# Exploring a minibinder's interface with dihydroneopterin aldolase

The starting design was a helical minibinder of 76 residues, modelled against 7,8-dihydroneopterin aldolase from Opitutae.

Target sequence: MKKTRIKLKDLAFFARHGLTEEEAKLGQRFKIDVIVELNDQAAYETDDADNTVNYVEIYALVQSIFETKRFNLIEACANAIASSLLEDFPAIESATVTVKKPSVPVNCICDYFAAEVTICR

Starting binder: MKEEELKSLLEKLEEILEEYKEKGYVSQELMDSLAAEHGEHLANYVKQYENDPEEFKEDLEMIVKNAEEAIEEEQQ

Predicted structure:
Amino acid sequence: MKKTRIKLKDLAFFARHGLTEEEAKLGQRFKIDVIVELNDQAAYETDDADNTVNYVEIYALVQSIFETKRFNLIEACANAIASSLLEDFPAIESATVTVKKPSVPVNCICDYFAAEVTICR
Amino acid sequence: MKEEELKSLLEKLEEILEEYKEKGYVSQELMDSLAAEHGEHLANYVKQYENDPEEFKEDLEMIVKNAEEAIEEEQQ
């Protein structure tokens, strides 16, 4: 069985998500990865746009949720995005959303902290 | 955060932004001052963007603006 994935990597948004007062009041830059798997409808076999997902529309949905809502937990943000992707795009069989934030508020040497949520239909 | 603490933070953030605009980097002395006055996690918060100069400037400008808005909210 063949599986098709559409990937959007390192979508960047500045937002005030997080538990600390600094995060909620000052904000920070997040990076978001989105991976969707398409269902058994054979977009890759038919070359039919109606059987696939427009990644510009995926980007717009992610941007809308990330910029218009506020979350204390980045896993809640990831869950909201993944849930909305499945609701809005019937061709998506599963959605994996990774919300990466800088290492604030902790003093550590790393590239980022992240939460990742996978939701399957 | 109380208004007085936010004003102190805003002044430090503006000083950091101005140094960055002038020099293209932020001195360790100024970063140490931020850590001493407002905590190590805030200093790391500002330092995290050093690797991309344009991103760093944009994010710092956004942080300064958000601090100003937070002060106005406390004055209500």
């Amino acid at each position: 069985m063949k599986k098709t994935r559409i990937k959007l990597k390192d979508l960047a948004f500045f937002a005030r998500h997080g538990l600390t007062e600094e995060e909620a009041k000052l904000g920070q830059r997040f990076k978001i990865d989105v991976i969707v798997e398409l269902n058994d409808q054979a977009a890759y076999e038919t070359d039919d746009a109606d059987n696939t997902v427009n990644y510009v529309e995926i980007y717009a949905l992610v941007q809308s949720i990330f910029e218009t809502k506020r979350f204390n937990l980045i896993e809640a943000c990831a869950n909201a995005i993944a849930s909305s992707l499945l609701e809005d795009f019937p061709a998506i069989e599963s959605a994996t959303v990774t919300v990466k934030k800088p290492s604030v508020p902790v003093n550590c040497i790393c590239d980022y902290f992240a939460a990742e949520v996978t939701i399957c239909r | 955060m109380k208004e007085e603490e936010l004003k102190s933070l805003l002044e430090k953030l503006e000083e950091i932004l101005e140094e960055y605009k002038e020099k293209g980097y932020v001195s360790q002395e100024l970063m140490d001052s931020l850590a001493a006055e407002h905590g190590e996690h805030l200093a790391n918060y500002v330092k995290q963007y050093e690797n991309d100069p344009e991103e760093f400037k944009e994010d710092l400008e956004m942080i300064v603006k958000n601090a100003e808005e937070a002060i106005e909210e406390e004055q209500q």

The binder sat mainly on its third and fourth helices. Helix 3 met the target's Glu22, Gly27, Gln28 and the loop from Pro102 to Asn107. Helix 4 covered the target's hydrophobic Phe14 and Leu26 and set acidic side chains against its Arg29, Lys31 and Lys25.

All structures and binding effects here are computed estimates, not measurements. Each round was compared with the parent, the best design up to that point.

## Round 1: E40D

With E40D, predicted affinity was neither gained nor lost. The binder's Glu40, on helix 3, had only grazed target Asn107, and the shorter aspartate made no lasting contact. There was apparently little to lose.

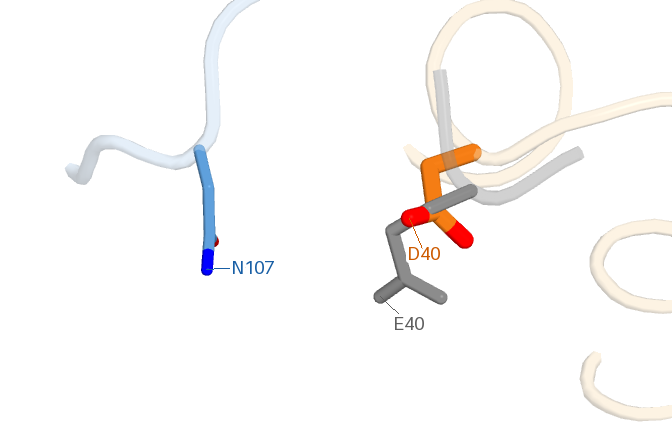
E40D near target Asn107, with the old side chain gray, the new one orange and target residues blue. In every panel, a dashed line is a polar contact in that particular model; the text goes by what most predictions agree on, which may be fewer bonds.

## Round 2: N44K

N44K left predicted binding about where it was. The binder's Asn44, on helix 3, had hydrogen-bonded to target Asn107, while lysine found no regular partner. That bond seemed dispensable.

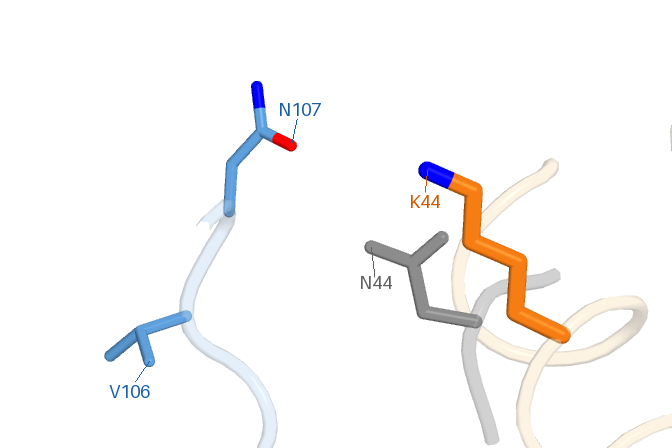
N44K beside target Val106 and Asn107.

## Round 3: M1Q/I63M

M1Q/I63M: no real change in modelled binding. Glutamine gave up the contacts of binder Met1 with target Glu21, Glu22 and Lys25. On helix 4, methionine covered target Phe14 and Leu26 as isoleucine had, keeping that patch hydrophobic.

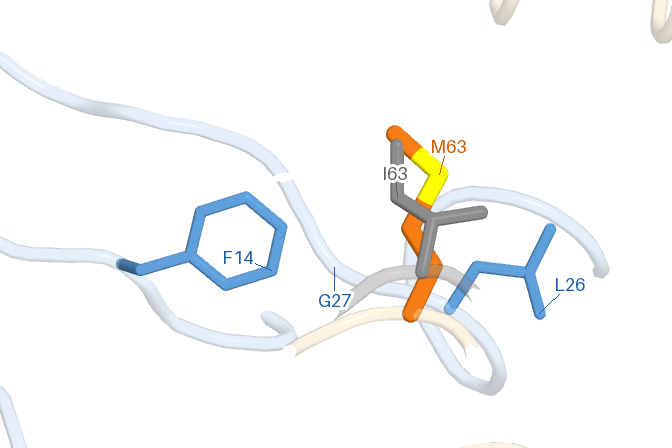
I63M with target Phe14, Leu26 and Gly27.

## Round 4: Y45I

Carrying Y45I, the binder was expected to hold on about as strongly. Its Tyr45, on helix 3, had hydrogen-bonded to the backbone of target Gly27 and leaned on Gln28. Isoleucine did neither, but binder His41 picked up a bond to the same backbone, perhaps compensating.

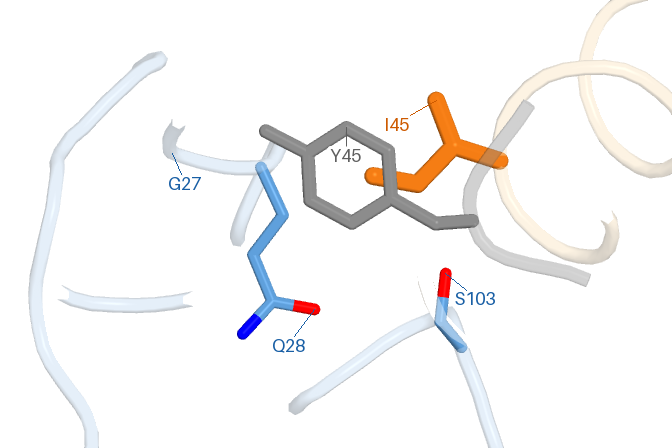
Y45I near target Gly27, Gln28 and Ser103, with the old binder overlaid on the new pose.

## Round 5: L42A/D59E

Introducing L42A/D59E weakened predicted binding severely, leaving no reliable placement for the binder. Its Leu42 had rested on target Glu22, while its Asp59 had touched target Phe14 and formed a salt bridge with Arg29. Lost bulk at 42 or extra length at 59 could have been responsible.

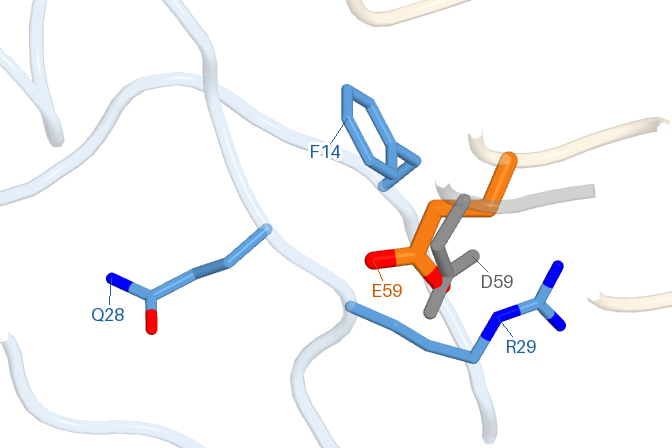
D59E with target Phe14, Gln28 and Arg29.

## Round 6: N44Q/N66E

The N44Q/N66E variant was predicted to associate far less readily than the parent, and its position was uncertain. Binder Asn66, on helix 4, had lain against target Arg16 and Leu26, hydrogen-bonding to the latter's backbone. Glutamate lacks asparagine's donor group. Since position 44 had tolerated lysine, 66 was the likelier culprit.

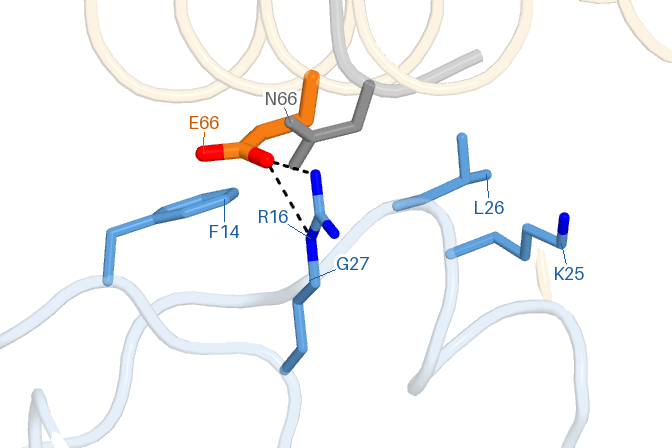
N66E among target Phe14, Arg16 and Leu26.

## Round 7: E58D

E58D brought no clear gain or loss in computed affinity. Shortening this helix 4 side chain removed its salt bridge to target Arg29, and binder Gln48 left target Pro102. The binder's neighbouring acids may have been enough for the arginine.

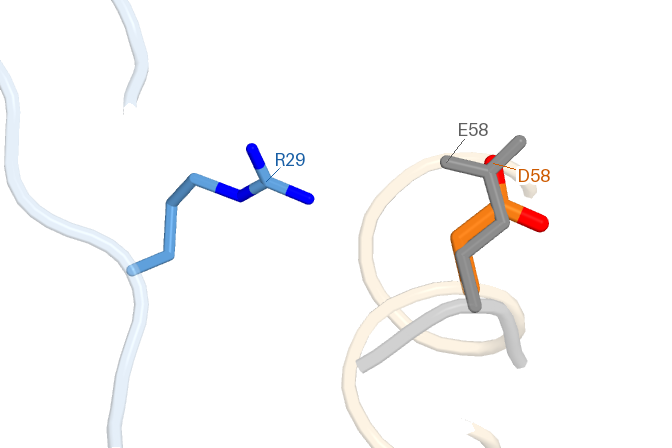
E58D beside target Arg29.

## Round 8: N44H/N66W

The predicted effect of N44H/N66W was much weaker binding. Again no dependable pose emerged after replacing the asparagines that bonded to target Asn107 and Leu26. Tryptophan may have been too large for the site at 66, although that substitution was not tested alone.

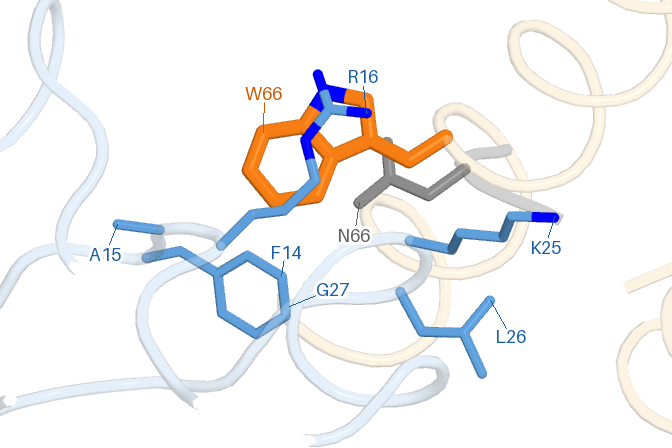
N66W among target Phe14, Arg16, Lys25 and Leu26.

## Round 9: M62L

M62L: essentially the same predicted binding. On helix 4, leucine rested against target Phe14 just as methionine had, suggesting that either aliphatic side chain suited the ring.

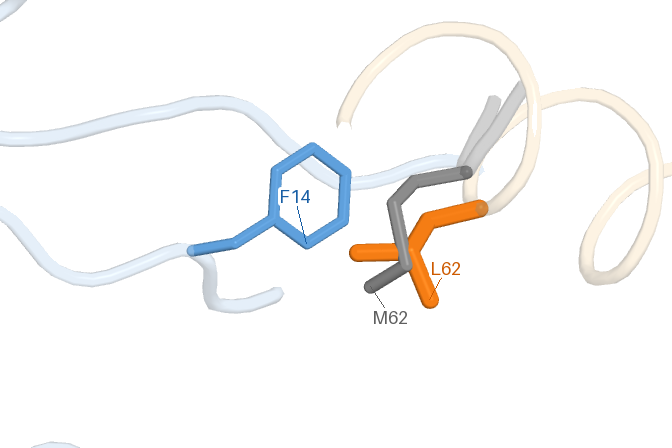
M62L against target Phe14.

## Round 10: E58Q/M62L

With E58Q/M62L, the design was expected to bind about as strongly. Binder Leu62 again met target Phe14, while neutral Gln58 only brushed target Arg29, and binder Gln48 lost target Pro102. As with E58D, that salt bridge looked optional. The starting design remained the parent.

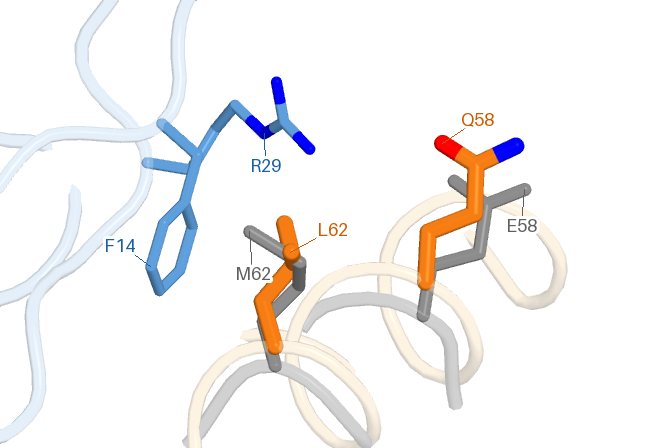
E58Q and M62L with target Phe14 and Arg29.

## Round 11: E55F/F56Y

Introducing E55F/F56Y improved predicted binding, and this variant became the parent. On helix 4, Glu55 had formed salt bridges with target Arg29 and Lys31. Phenylalanine instead lay against both and reached target Ala12. Arginine and lysine have long hydrocarbon stems, which plausibly offered the ring a nonpolar surface.

Position 56 made no persistent target contact before or after. Meanwhile, binder Tyr45 shifted from target Gln28 toward Glu22 and Glu23. The contacts pointed to position 55, but an indirect contribution from 56 could not be excluded.

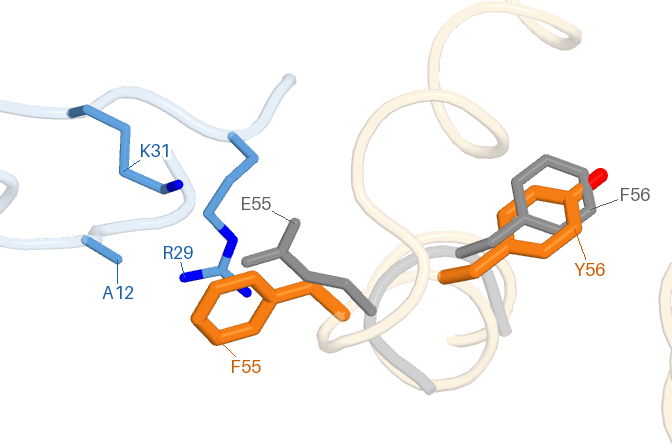
E55F and F56Y with target Ala12, Arg29 and Lys31.

## Round 12: D59F/M62F

The D59F/M62F variant was modelled as associating less readily than its parent. Both new helix 4 rings touched target Phe14, but the salt bridge from binder Asp59 to target Arg29 disappeared. Binder Tyr49 and Asp52 engaged that arginine instead, while helix 3 lost backbone hydrogen bonds to target Glu22 and Pro105. The missing charge, the added bulk or both may have unsettled the fit.

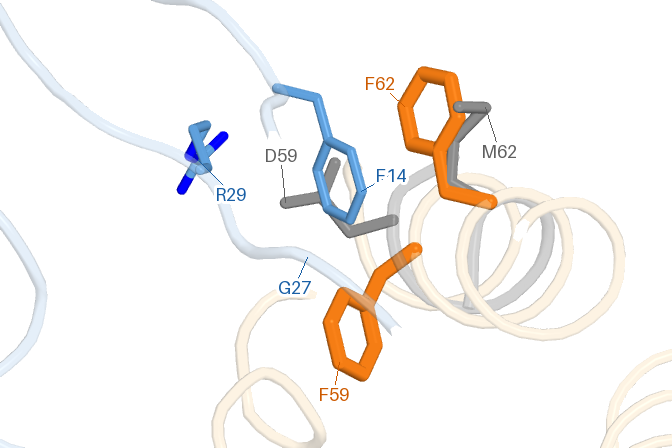
D59F and M62F with target Phe14, Gly27 and Arg29.

## Round 13: L42R/E58D

After L42R/E58D, computed affinity was roughly unchanged, and the parent stayed. On helix 3, arginine replaced a glancing leucine contact with salt bridges to target Glu21 and Glu22. However, binder Asp58 fell short of target Arg29, and binder His41 lost target Pro105. Gains and losses may have cancelled.

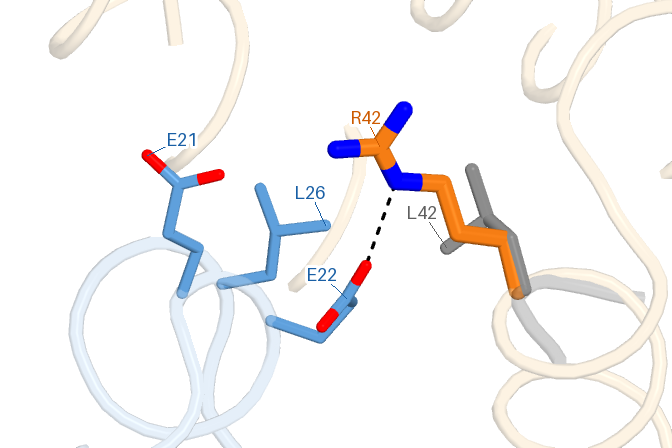
L42R near target Glu21, Glu22 and Leu26.

## Round 14: Y45L

The expected effect of Y45L was stronger binding, and it was carried forward. Tyrosine had hydrogen-bonded to the backbones of target Glu22 and Gly27. Leucine gave up those bonds and nestled against target Glu22, Leu26 and Gln28. Binder Leu42 also settled onto target Leu26, and binder Tyr49 onto target Phe14.

Closer hydrophobic packing may have outweighed the lost bonds. Isoleucine had brought no gain in an earlier parent, so shape or surroundings probably mattered too.

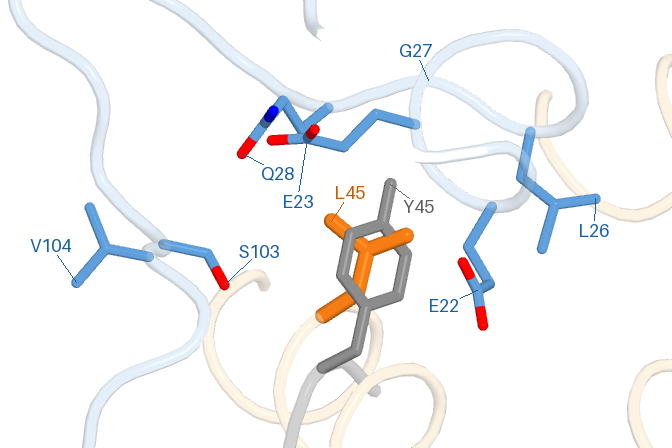
Y45L among target Glu22, Leu26, Gly27 and Gln28.

## Round 15: L42I/A67E

L42I/A67E: a much poorer binder by prediction. Isoleucine kept leucine's contacts with target Glu22 and Leu26. On helix 4, Glu67 brought a charge to the edge of target Leu26 and scarcely reached Lys25. Binder Asn66 lost its packing against that leucine, and binder Met1 its bond to target Glu21. An acid beside a hydrophobic patch may have been costly, though these modest changes did not fully explain the drop.

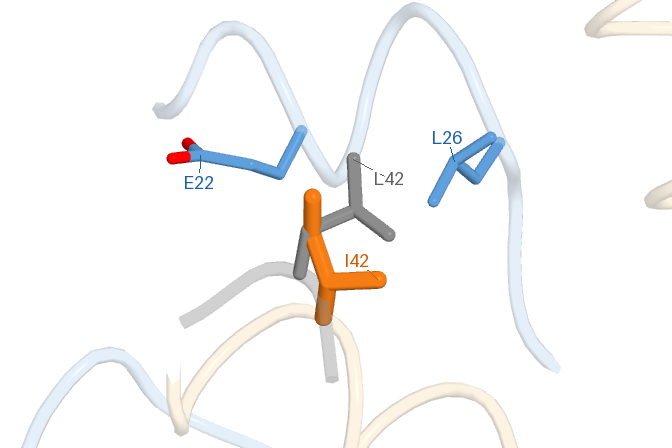
L42I beside target Glu22 and Leu26.

## Round 16: H41E/F55N

Altered by H41E/F55N, the design was predicted to bind far less strongly. On helix 3, a lightly touching histidine became a negative charge close to target Glu22. At 55, asparagine retained target Arg29 but lost Ala12. Charge repulsion and reduced nonpolar contact were both plausible causes.

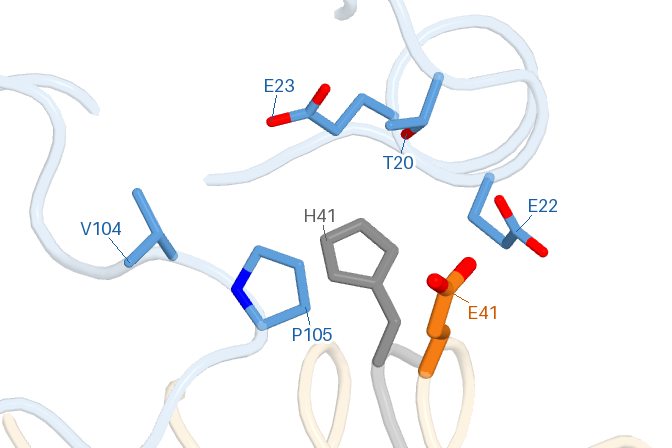
H41E near target Glu22, Glu23 and Pro105.

## Round 17: L45Y/I63V

When L45Y/I63V was introduced, modelled binding improved, giving a new parent. The restored tyrosine bonded to the backbone of target Gly27 and lay against Glu22, Glu23 and Leu26. Binder Val63 touched both target Phe14 and Leu26, where the parent's isoleucine had packed only against Leu26. Binder Leu9 also reached target Leu26, and binder His41 bonded to target Glu22, while binder Leu42 drew back.

Since leucine had previously beaten tyrosine at 45, the smaller valine may have let the helices seat better. Valine was never tried alongside Leu45.

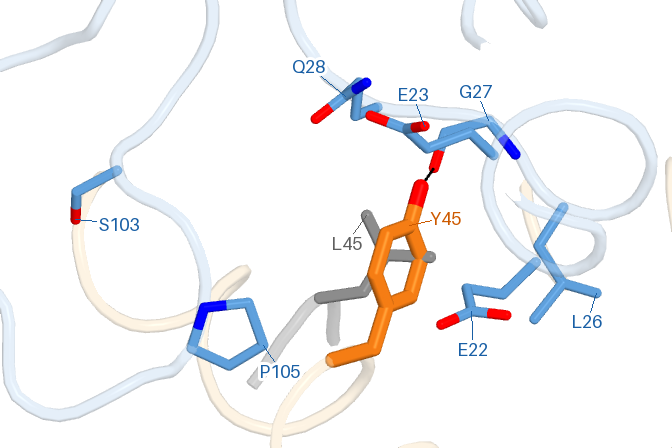
L45Y among target Glu22, Glu23, Leu26 and Gly27.

## Round 18: L42H/F55D

The L42H/F55D variant was expected to associate much less readily than the parent. Histidine touched target Glu22, while aspartate kept only Arg29 of the ring's target partners, losing Ala12 and Lys31. Binder Tyr45 shifted, and binder Leu9 left target Leu26. Like round 16, this suggested that 55 benefited from a large nonpolar surface, even beside positive charges.

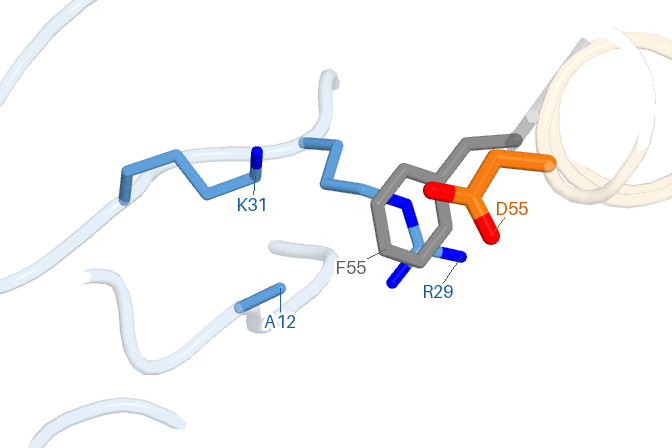
F55D with target Ala12, Arg29 and Lys31.

## Round 19: L9H/N44M

As a result of L9H/N44M, predicted affinity fell sharply. On helix 1, histidine lost leucine's contact with target Leu26. Binder Met44 gained target Val104, Pro105 and Asn107, and binder Tyr45 moved toward that loop, also leaving Leu26. Binder His41 let go of target Glu22. The new loop contacts seemed a poor trade for those on the target's helix.

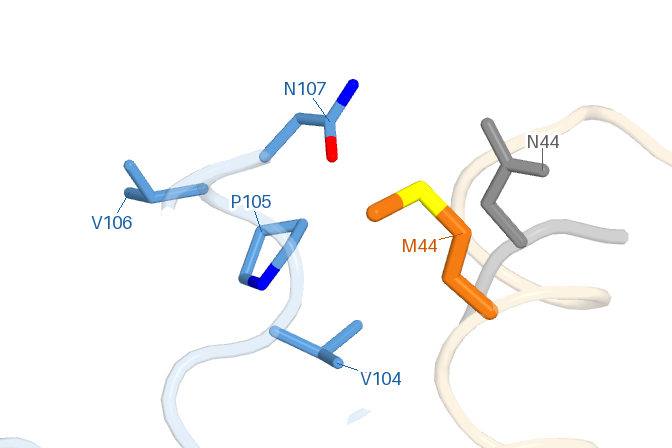
N44M along target Val104, Pro105, Val106 and Asn107.

## The final design: E55F/F56Y/I63V

The best design came from round 17. It was predicted to bind far better than the start, with a confidently modelled interface.

Final binder: MKEEELKSLLEKLEEILEEYKEKGYVSQELMDSLAAEHGEHLANYVKQYENDPEFYKEDLEMVVKNAEEAIEEEQQ

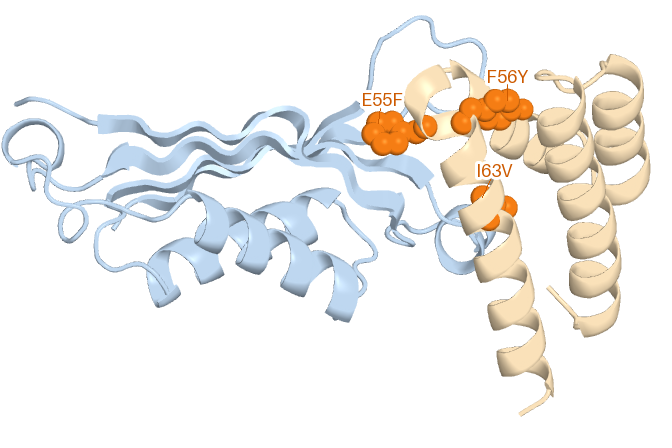
The final complex, with the target pale blue, the binder pale orange and E55F/F56Y/I63V as orange spheres.

## What this target wants

The predictions favored aliphatic cover for target Phe14 and Leu26, supplied by binder Leu9, Val63 and methionine or leucine at 62. They also favored phenylalanine at binder position 55, across target Ala12, Arg29 and Lys31. Polar partners framed that packing: binder Asp59 paired with target Arg29, and binder Asn66 with the backbone of target Leu26. Binder position 45 accommodated tyrosine or leucine, depending on context, while the polar contacts at 44 and 58 looked expendable.

The predictions disfavored designs with a small polar residue at binder position 55, an acid at 41 or 67, paired aromatic rings at 59 and 62, or replacements for Leu9, Asp59 or Asn66. All of these came from double substitutions, so the blame on any one position remains an inference.